The starting design is a 66-residue minibinder, two helices joined by a short loop, that lies along a pair of helices in a restriction endonuclease from Pseudomonadota. Every structure and every effect on binding described here is a computed estimate, and none has been measured.

Target: MVSIESVAKVITGKTPPKADPNCFGGNIPFITPSELTDSDYLLKPETTLTEKGLATTKLIPKNSILVCCIGSLGKMAIADLPVATNQQINSVIFDDDKIYYRFGFYALKLLKNDLKKIAPSTTVAIINKSRFSELKIPCPPLEEQKRIATILDKADGIHKKREQAIKLADDFLRAKFLEMFGTPANNIHRFPKGTIRDLVDSVNYGTSAKASIDSGEYPILRMGNITYQGRWDFTDLKYLDLSVKEKDKYLVKEGDLLFNRTNSKELVGKTAVYEEDRPMAFAGYLIRVRPNSIGNNYYISGYLNSIHGKITLMNMCKSIVGMANINAQELQNIEILIPPKHLQDEYEIIYKKIKKGLSIYDKSAMQLQLLASNLSNKYFM

Starting design: MESKKKAEEILIEFLKAMKENLNDAKELLKLLKGDSDEEDEKSYKKLKKIAKEYEKTFKDLAKFMR

Structure prediction before any mutation:
């Protein structure tokens, strides 16, 4: 463990005189806490400096670590280009012979809570340069620093790329749906037109029973458990008990479609196909749909999550103020193309292959996060 | 026609993202090998299993494109 000042220069920023407009508007980025990302890049600043403005302060080199020490304590980023900063930021310029800057970045991120503890209890949180520079970080041999930073960079990169992969999967499924089926407004394959009623055997509302955060035999699906993109989000499940009679009415099974019938105008009509083999209940703001012999719930869900489907749902509610509602009859009256069953089933297969790819991606990200945490404890505790 | 191109292009991008992730996981496994304590060994074994499943899933999706 070594002090920051023993392995780095620490430079406090300075705002040029605002009364002198000749200091601003040039090519030098002027960084405030607003541009700090807790990552290896900076957001585009609203303010830049001229050479005159820069003369009033210090230019901070690329690969320095910018740390907020007034206000949002511990907010930070790696400078991906030379910059100037305001006075809220201390810039840590590591000695390359002692600290590899990416290792230093991770070491400083672990101090974030320590910064809050050291700060005086005031309305505005402040840690001065001297107190900040005295903080201790690990300093293993440089080659070990580079190895640790490489491991943490890869784990962080895998985690950050997850959102990108989800978006690509969603975009693919929407594009593939349109290619395979078209829309009722642009029926390029000349499929018969019908309504959702033609594809379904039953539509049922969920239970109005109250749910609990921490007690009950069954999880209950609620409107918040369906994303706008038609996926499940089980991070905030609630639970309830059901009587024998209620179990017959209010349980869902694998393959059931759930449609969010009540929400804001922008979110009503969120739809997903339930894919767990465990039973769950569903709430009264959802409609459960079971297909008949000519329909497939993945096809129905694909349409309702398509661009044309979303527009159709929005238009059904365009004059509504407050909470919008689409009842079971209105759902069944939605116009939809009736492609051959085998094409609907083919889309289900495609959907499931993409979903499997995302599931493996999530498992990888989770295990890499655990390894990064274990490595962090080993070297930074 | 244009839709068809867009779907195929997006799938190629998705498969590239999966391949990159698999390569990152394999490289991470190499970096952790030989540095194991008990908790690191458990995590290493889990990652090895996941990388194997991922490789199989990637090949299956690539075959679907053909």
């Amino acid at each position: 463990m070594v002090s920051i000042e023993s392995v780095a220069k620490v430079i406090t920023g300075k705002t040029p005189p605002k009364a002198d407009p000749n200091c601003f508007g040039g090519n030098i980025p002027f960084i405030t806490p607003s541009e700090l990302t807790d990552s290896d890049y900076l957001l585009k600043p609203e303010t830049t400096l001229t050479e005159k403005g820069l003369a009033t302060t210090k230019l901070i080199p690329k690969n320095s670590i910018l740390v907020c020490c007034i206000g949002s304590l511990g907010k930070m980023a790696i400078a991906d280009l030379p910059v100037a900063t305001n006075q809220q930021i201390n810039s840590v310029i590591f000695d390359d012979d002692k600290i590899y800057y990416r290792f230093g970045f991770y070491a400083l991120k672990l101090l974030k809570n320590d910064l809050k503890k050291i700060a005086p209890s005031t309305t505005v949180a402040i840690i001065n340069k001297s107190r900040f520079s005295e903080l201790k970080i690990p300093c293993p041999p440089l080659e070990e620093q580079k190895r640790i930073a490489t491991i943490l960079d890869k784990a962080d990169g895998i985690h950050k790329k997850r959102e990108q992969a989800i978006k690509l999967a969603d975009d693919f499924l929407r594009a593939k749906f349109l290619e395979m089926f078209g829309t009722p407004a642009n029926n390029i394959h000349r499929f018969p037109k019908g309504t959702i009623r033609d594809l379904v055997d039953s539509v049922n509302y969920g239970t109005s029973a109250k749910a609990s955060i921490d007690s009950g035999e069954y999880p209950i699906l609620r409107m918040g458990n369906i994303t706008y993109q038609g996926r499940w989000d089980f991070t905030d499940l609630k639970y309830l008990d059901l009587s024998v009679k209620e179990k017959d009415k209010y349980l869902v099974k694998e393959g059931d479609l759930l449609f969010n019938r009540t929400n804001s105008k922008e979110l009503v009509g969120k739809t997903a196909v339930y894919e767990e083999d465990r039973p769950m209940a569903f709430a009264g703001y959802l409609i459960r749909v079971r297909p008949n012999s000519i329909g497939n719930n993945y096809y129905i869900s694909g349409y309702l999550n398509s661009i044309h489907g979303k527009i159709t749902l929005m238009n059904m509610c365009k004059s509504i103020v407050g909470m919008a509602n689409i009842n079971a009859q209105e759902l069944q009256n939605i116009e939809i193309l009736i492609p051959p069953k085998h094409l609907q089933d083919e889309y289900e297969i495609i959907y499931k292959k993409i979903k499997k790819g995302l599931s493996i991606y999530d498992k990888s990200a989770m295990q890499l996060q655990l390894l990064a945490s274990n490595l962090s404890n080993k070297y930074f505790m | 026609m244009e839709s068809k191109k867009k779907a195929e292009e997006i799938l190629i991008e998705f498969l590239k993202a999966m391949k990159e992730n698999l390569n990152d996981a394999k490289e991470l496994l190499k970096l952790l090998k030989g540095d194991s304590d008990e908790e690191d060994e458990k995590s290493y074994k889990k990652l090895k299993k996941i990388a194997k499943e991922y490789e199989k899933t990637f090949k299956d999706l690539a075959k679907f494109m053909r």

On the binder's first helix, A7, I10, L11 and F14 cover a hydrophobic patch around target L168 and F172. N21 hydrogen-bonds to target S364, while E20, D24 and E27 pair with target K161 and K154. Nearer the loop, L28 and L31 meet target I151. The second helix follows the target's other helix, with L47, I50, Y54, L61 and F64 covering the stretch from target L371 back to I350. Each candidate is compared with its parent, the best design up to that point.

The way I see it, D37→F with Y44→H is a non-event for predicted binding. In the loop, D37 only grazes target K378, whereas F37 rests against both K378 and L375. On the second helix, H44 sits closer to target L371 than the tyrosine does. Binder D40 loses its salt bridge to K378, however, and N21 loses contact with target I158, which may cancel the added packing. The parent stays.

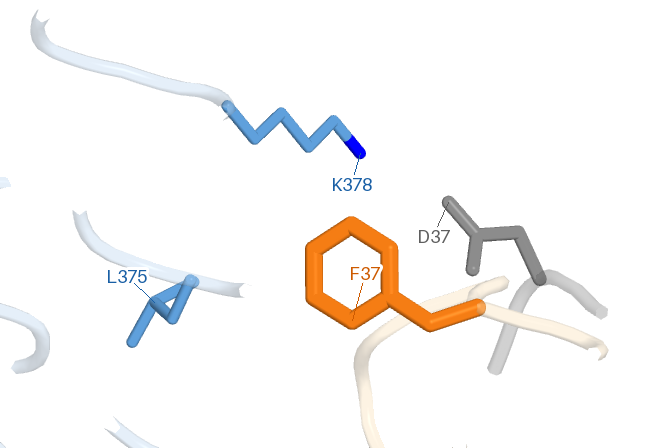
D37→F beside target L375 and K378, with the old side chain in gray, the new one in orange and target residues in blue. In every panel, a dashed line is a polar contact in that particular model; the text follows the consensus of the predictions, so the two can differ.

The A17→E, Y44→K variant's predicted affinity probably stays level with the parent's. A17, on the first helix, is at the fringe of target L168 and Y361. Glutamate extends toward K161 and Q164 as well but forms no salt bridge, and K44 is as loosely engaged with target L371 as Y44. Both positions seem peripheral enough to tolerate a charge. Neither change is kept.

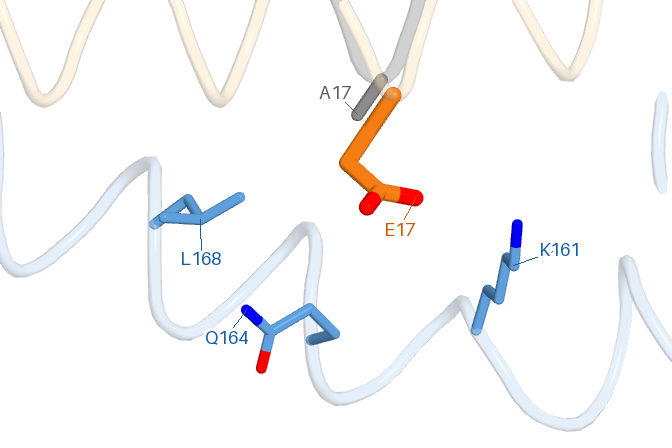
A17→E near target K161, Q164 and L168.

What happens to predicted binding with L28→I is that it goes up sharply. This first-helix residue sits between target I151 and L368, and isoleucine keeps both while adding K154. Farther along the helix, N21 gains a hydrogen bond to the backbone of target Y361. The two side chains are the same size, so shape is the likely cause: branching next to the backbone may let the helix seat better. This candidate becomes the parent.

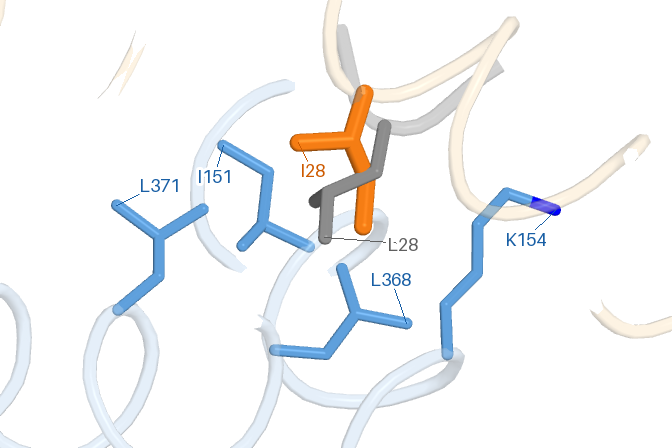
L28→I among target I151, K154, L368 and L371.

As I read the model, K4→R with K46→A is a loss for binding. Near the binder's N-terminus, arginine packs against target E179, which lysine only brushes. On the second helix, alanine still touches target Q367, though with much less side chain to offer. N21's bond to the Y361 backbone disappears, as does the contact of binder F64 with target I349. The two changes cannot be told apart here, and both are dropped.

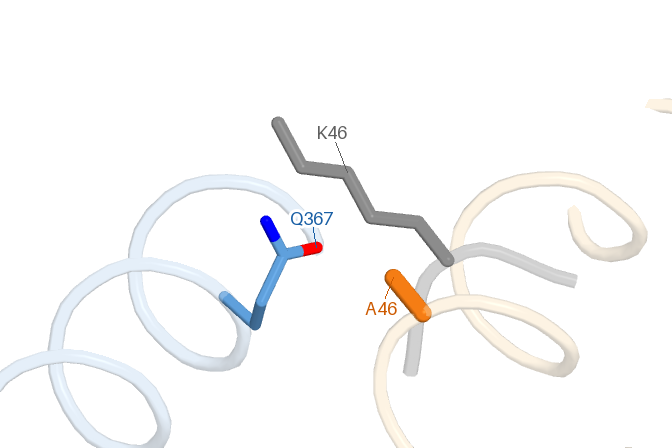
K46→A next to target Q367.

The I28→M variant's modelled affinity probably sinks below the parent's. Methionine keeps target I151 and L368 but gives up K154, and N21 loses both I158 and the Y361 backbone bond. A new salt bridge from binder D24 to target K161 does not make up the difference. A flexible, unbranched chain may position the helix less well, so I28 stays.

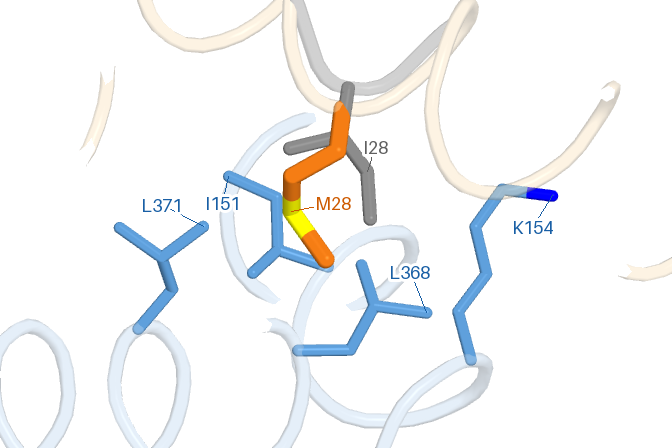
I28→M among target I151, K154, L368 and L371.

With K4→N, predicted binding stays put. The lysine's faint contact with target E179 goes, and asparagine finds no steady partner. Position 4 appears to contribute little, which hints at K46→A as the costly change in the earlier pair without proving it. The parent is unchanged.

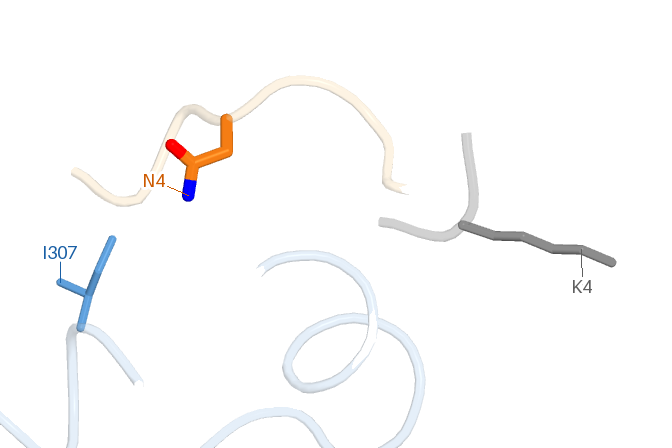
K4→N with target I307 drawn and the old binder laid onto the new pose.

To my eye, L31→F is a predicted setback for binding. At the end of the first helix, leucine packs against target R147, T150 and I151 and makes a backbone hydrogen bond to R147. Phenylalanine keeps the packing on R147 and T150 but loses I151 and the bond, while N21 again loses I158 and the Y361 backbone. The ring is probably too bulky to settle where leucine does. L31 is retained.

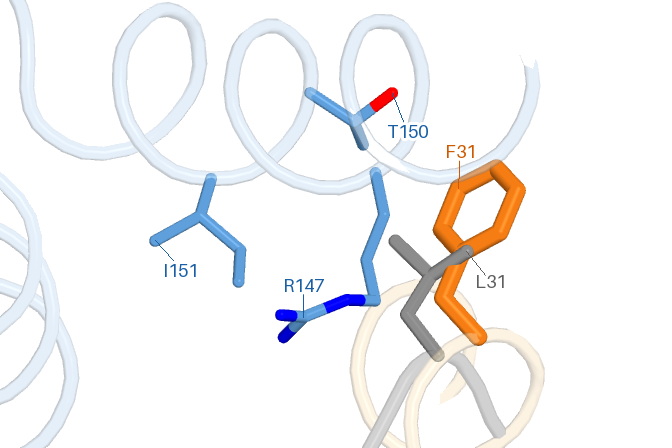
L31→F against target R147, T150 and I151.

The K5→N, I28→L variant's predicted affinity probably sinks far below the parent's. Position 5 has no steady target contact as either residue. The restored leucine touches target I151, K154 and L368 just as isoleucine does, so the K154 contact alone cannot explain isoleucine's advantage. The losses lie elsewhere: N21 lets go of I158 and the Y361 backbone, and binder Y54 lets go of Y361. Since L28→I was favorable by itself, its reversal is the likely cause. The parent stays.

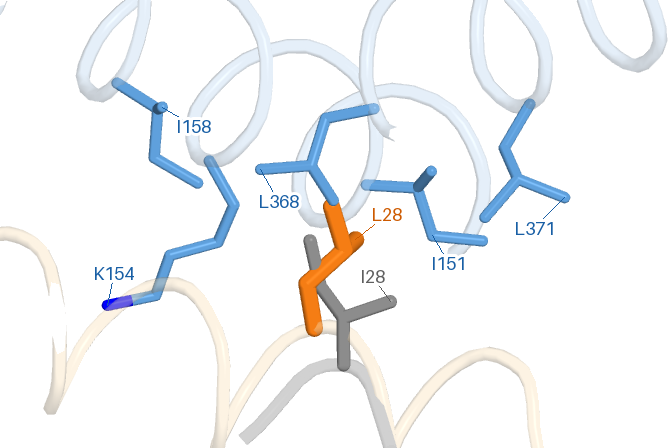
I28→L among target I151, K154, I158, L368 and L371.

What happens to computed binding with L47→M is that it holds steady. On the second helix, leucine lies against target Q367 and L368, and the longer methionine also reaches S364 and L371. Binder S43 gains a backbone hydrogen bond to Q367, but the salt bridge that the parent's D37 makes with target K378 is lost. The site seems to accept either hydrophobic chain, and L47 is kept.

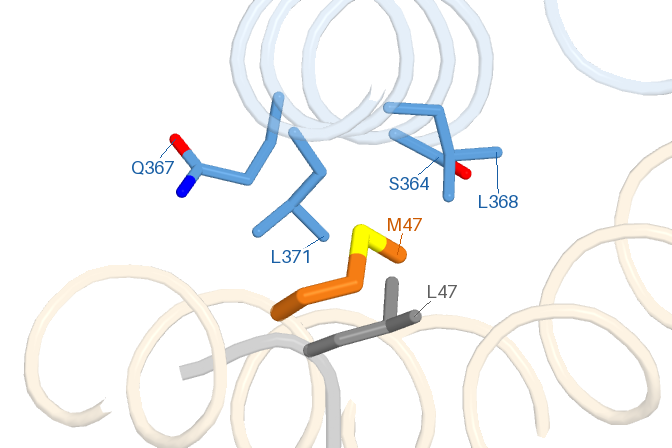
L47→M beside target S364, Q367, L368 and L371.

I read S3→A as a non-event for predicted binding. Both small residues rest on target E179 at the start of the first helix, so the serine hydroxyl apparently adds little. The change is not carried forward.

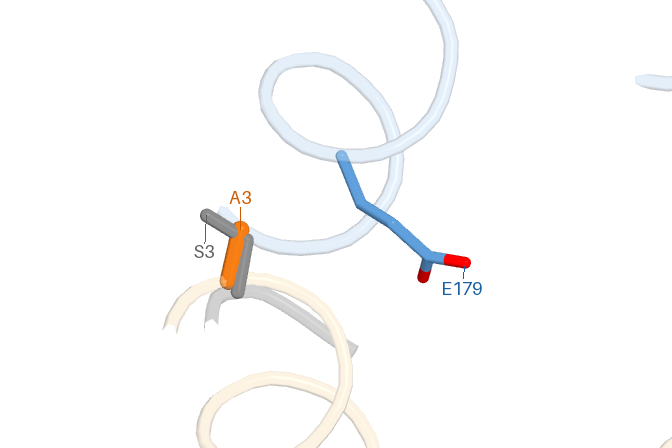
S3→A next to target E179.

The E53→K variant's expected affinity probably falls below the parent's. On the second helix, glutamate packs against target I360 and forms a salt bridge with K363. Lysine loses the bridge and keeps only a glancing contact with I360. Placing a positive charge beside a target lysine plausibly accounts for the drop, and E53 stays.

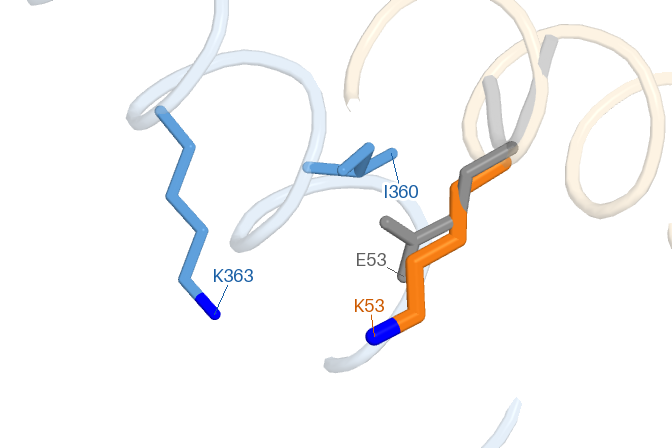
E53→K near target I360 and K363.

With S3→N and Y54→F, predicted binding goes up. Asparagine keeps target E179 and adds L178. In the middle of the second helix, phenylalanine covers the same target residues as tyrosine: I360, Y361 and S364. The tyrosine hydroxyl has no evident hydrogen-bond partner on the target, so removing it may suit this largely nonpolar surface. Either change could be responsible, and both pass into the new parent.

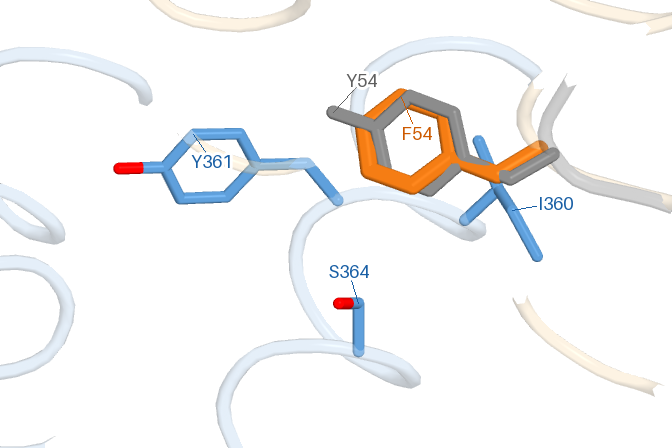
Y54→F against target I360, Y361 and S364.

The way I see it, N21→S is a large predicted loss for binding. At the center of the interface, the asparagine hydrogen-bonds to both target S364 and the backbone of Y361. Serine still touches I158 and Y361 and makes a hydrogen bond to Y361, but the backbone and S364 bonds are gone. The second helix also suffers, with L47 leaving target Q367 and F54 leaving S364. Serine is probably too short to replace the amide, so N21 is kept.

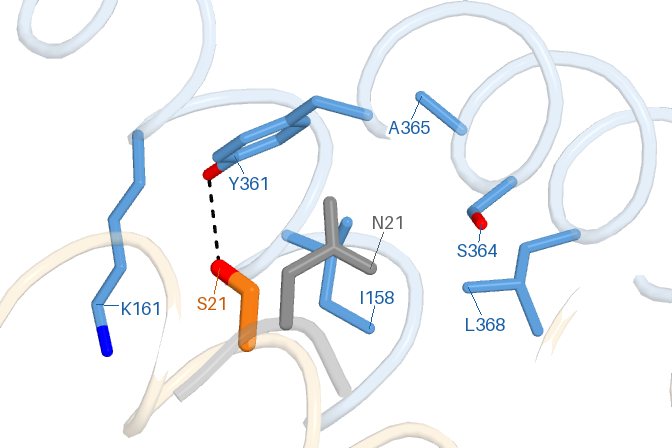
N21→S among target I158, K161, Y361, S364, A365 and L368.

The N21→D, D37→E variant's modelled affinity probably sinks far below the parent's. Aspartate forms a salt bridge with target K161 and a hydrogen bond to Y361, yet loses the same backbone and S364 bonds as serine. In the loop, E37 touches target K378 without the salt bridge that D37 makes, and binder F14 comes away from target A169 and I354. Aspartate has asparagine's shape but cannot donate a hydrogen bond to a backbone carbonyl. That would fit the serine result, though D37→E may share the blame. Neither change is kept.

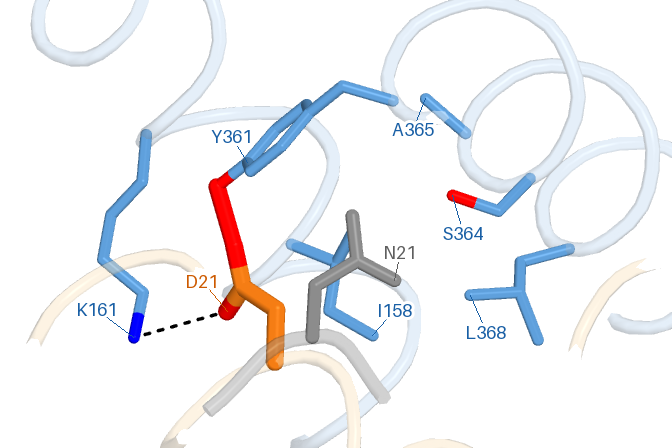
N21→D among target I158, K161, Y361, S364, A365 and L368.

What happens to predicted binding with F54→Y and T57→I is that it goes down. The restored tyrosine keeps only target I360, losing Y361 and S364. One turn along, isoleucine adds target K353 to the K356 and I360 that threonine touches. N21 loses I158 and the Y361 backbone bond, and L47 loses target L368. Tyrosine makes the fuller set of contacts in earlier designs with T57, so the combination may be at fault. The parent stays.

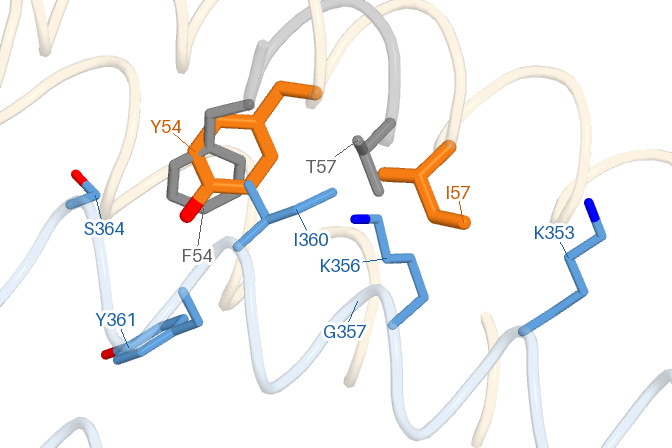
T57→I and F54→Y beside target K353, K356, G357, I360, Y361 and S364.

The best design overall carries S3→N, L28→I and Y54→F. It has a confidently modelled interface and is predicted to bind far better than the start.

Final design: MENKKKAEEILIEFLKAMKENLNDAKEILKLLKGDSDEEDEKSYKKLKKIAKEFEKTFKDLAKFMR

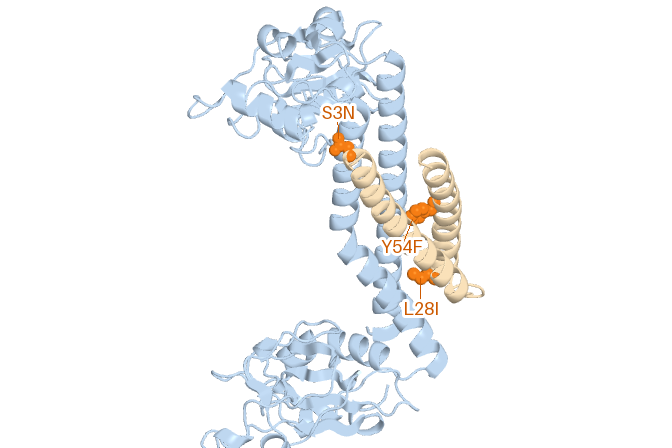
The whole final complex, with the target in pale blue, the binder in pale orange and the side chains that differ from the start as orange spheres.

The predictions favor a binder that lays hydrophobic side chains along both target helices, around a precisely placed polar center. That center is asparagine at binder position 21, bonded to target S364 and the Y361 backbone. The backbone bond is missing from most of the weaker candidates, even when their changes lie far away. Position 28 favors isoleucine over leucine or methionine against target I151 and L368, and position 31 favors leucine over an aromatic ring. Position 47 takes leucine or methionine. Phenylalanine at 54 alongside T57 is the preferred pairing over target I360 and Y361, although F54 is never tested alone. The hydrophobic cover from I10, F14, L61 and F64 is present in both the starting and final designs but is not probed.

Along the edges, the predictions favor acidic residues facing the target's lysines, with the clearest evidence for E53 opposite K363. Binder positions 3, 4, 17 and 44 look tolerant. The things to avoid are a positive charge at 53, extra bulk at 31 and any trade of the N21 hydrogen bonds for new contacts elsewhere.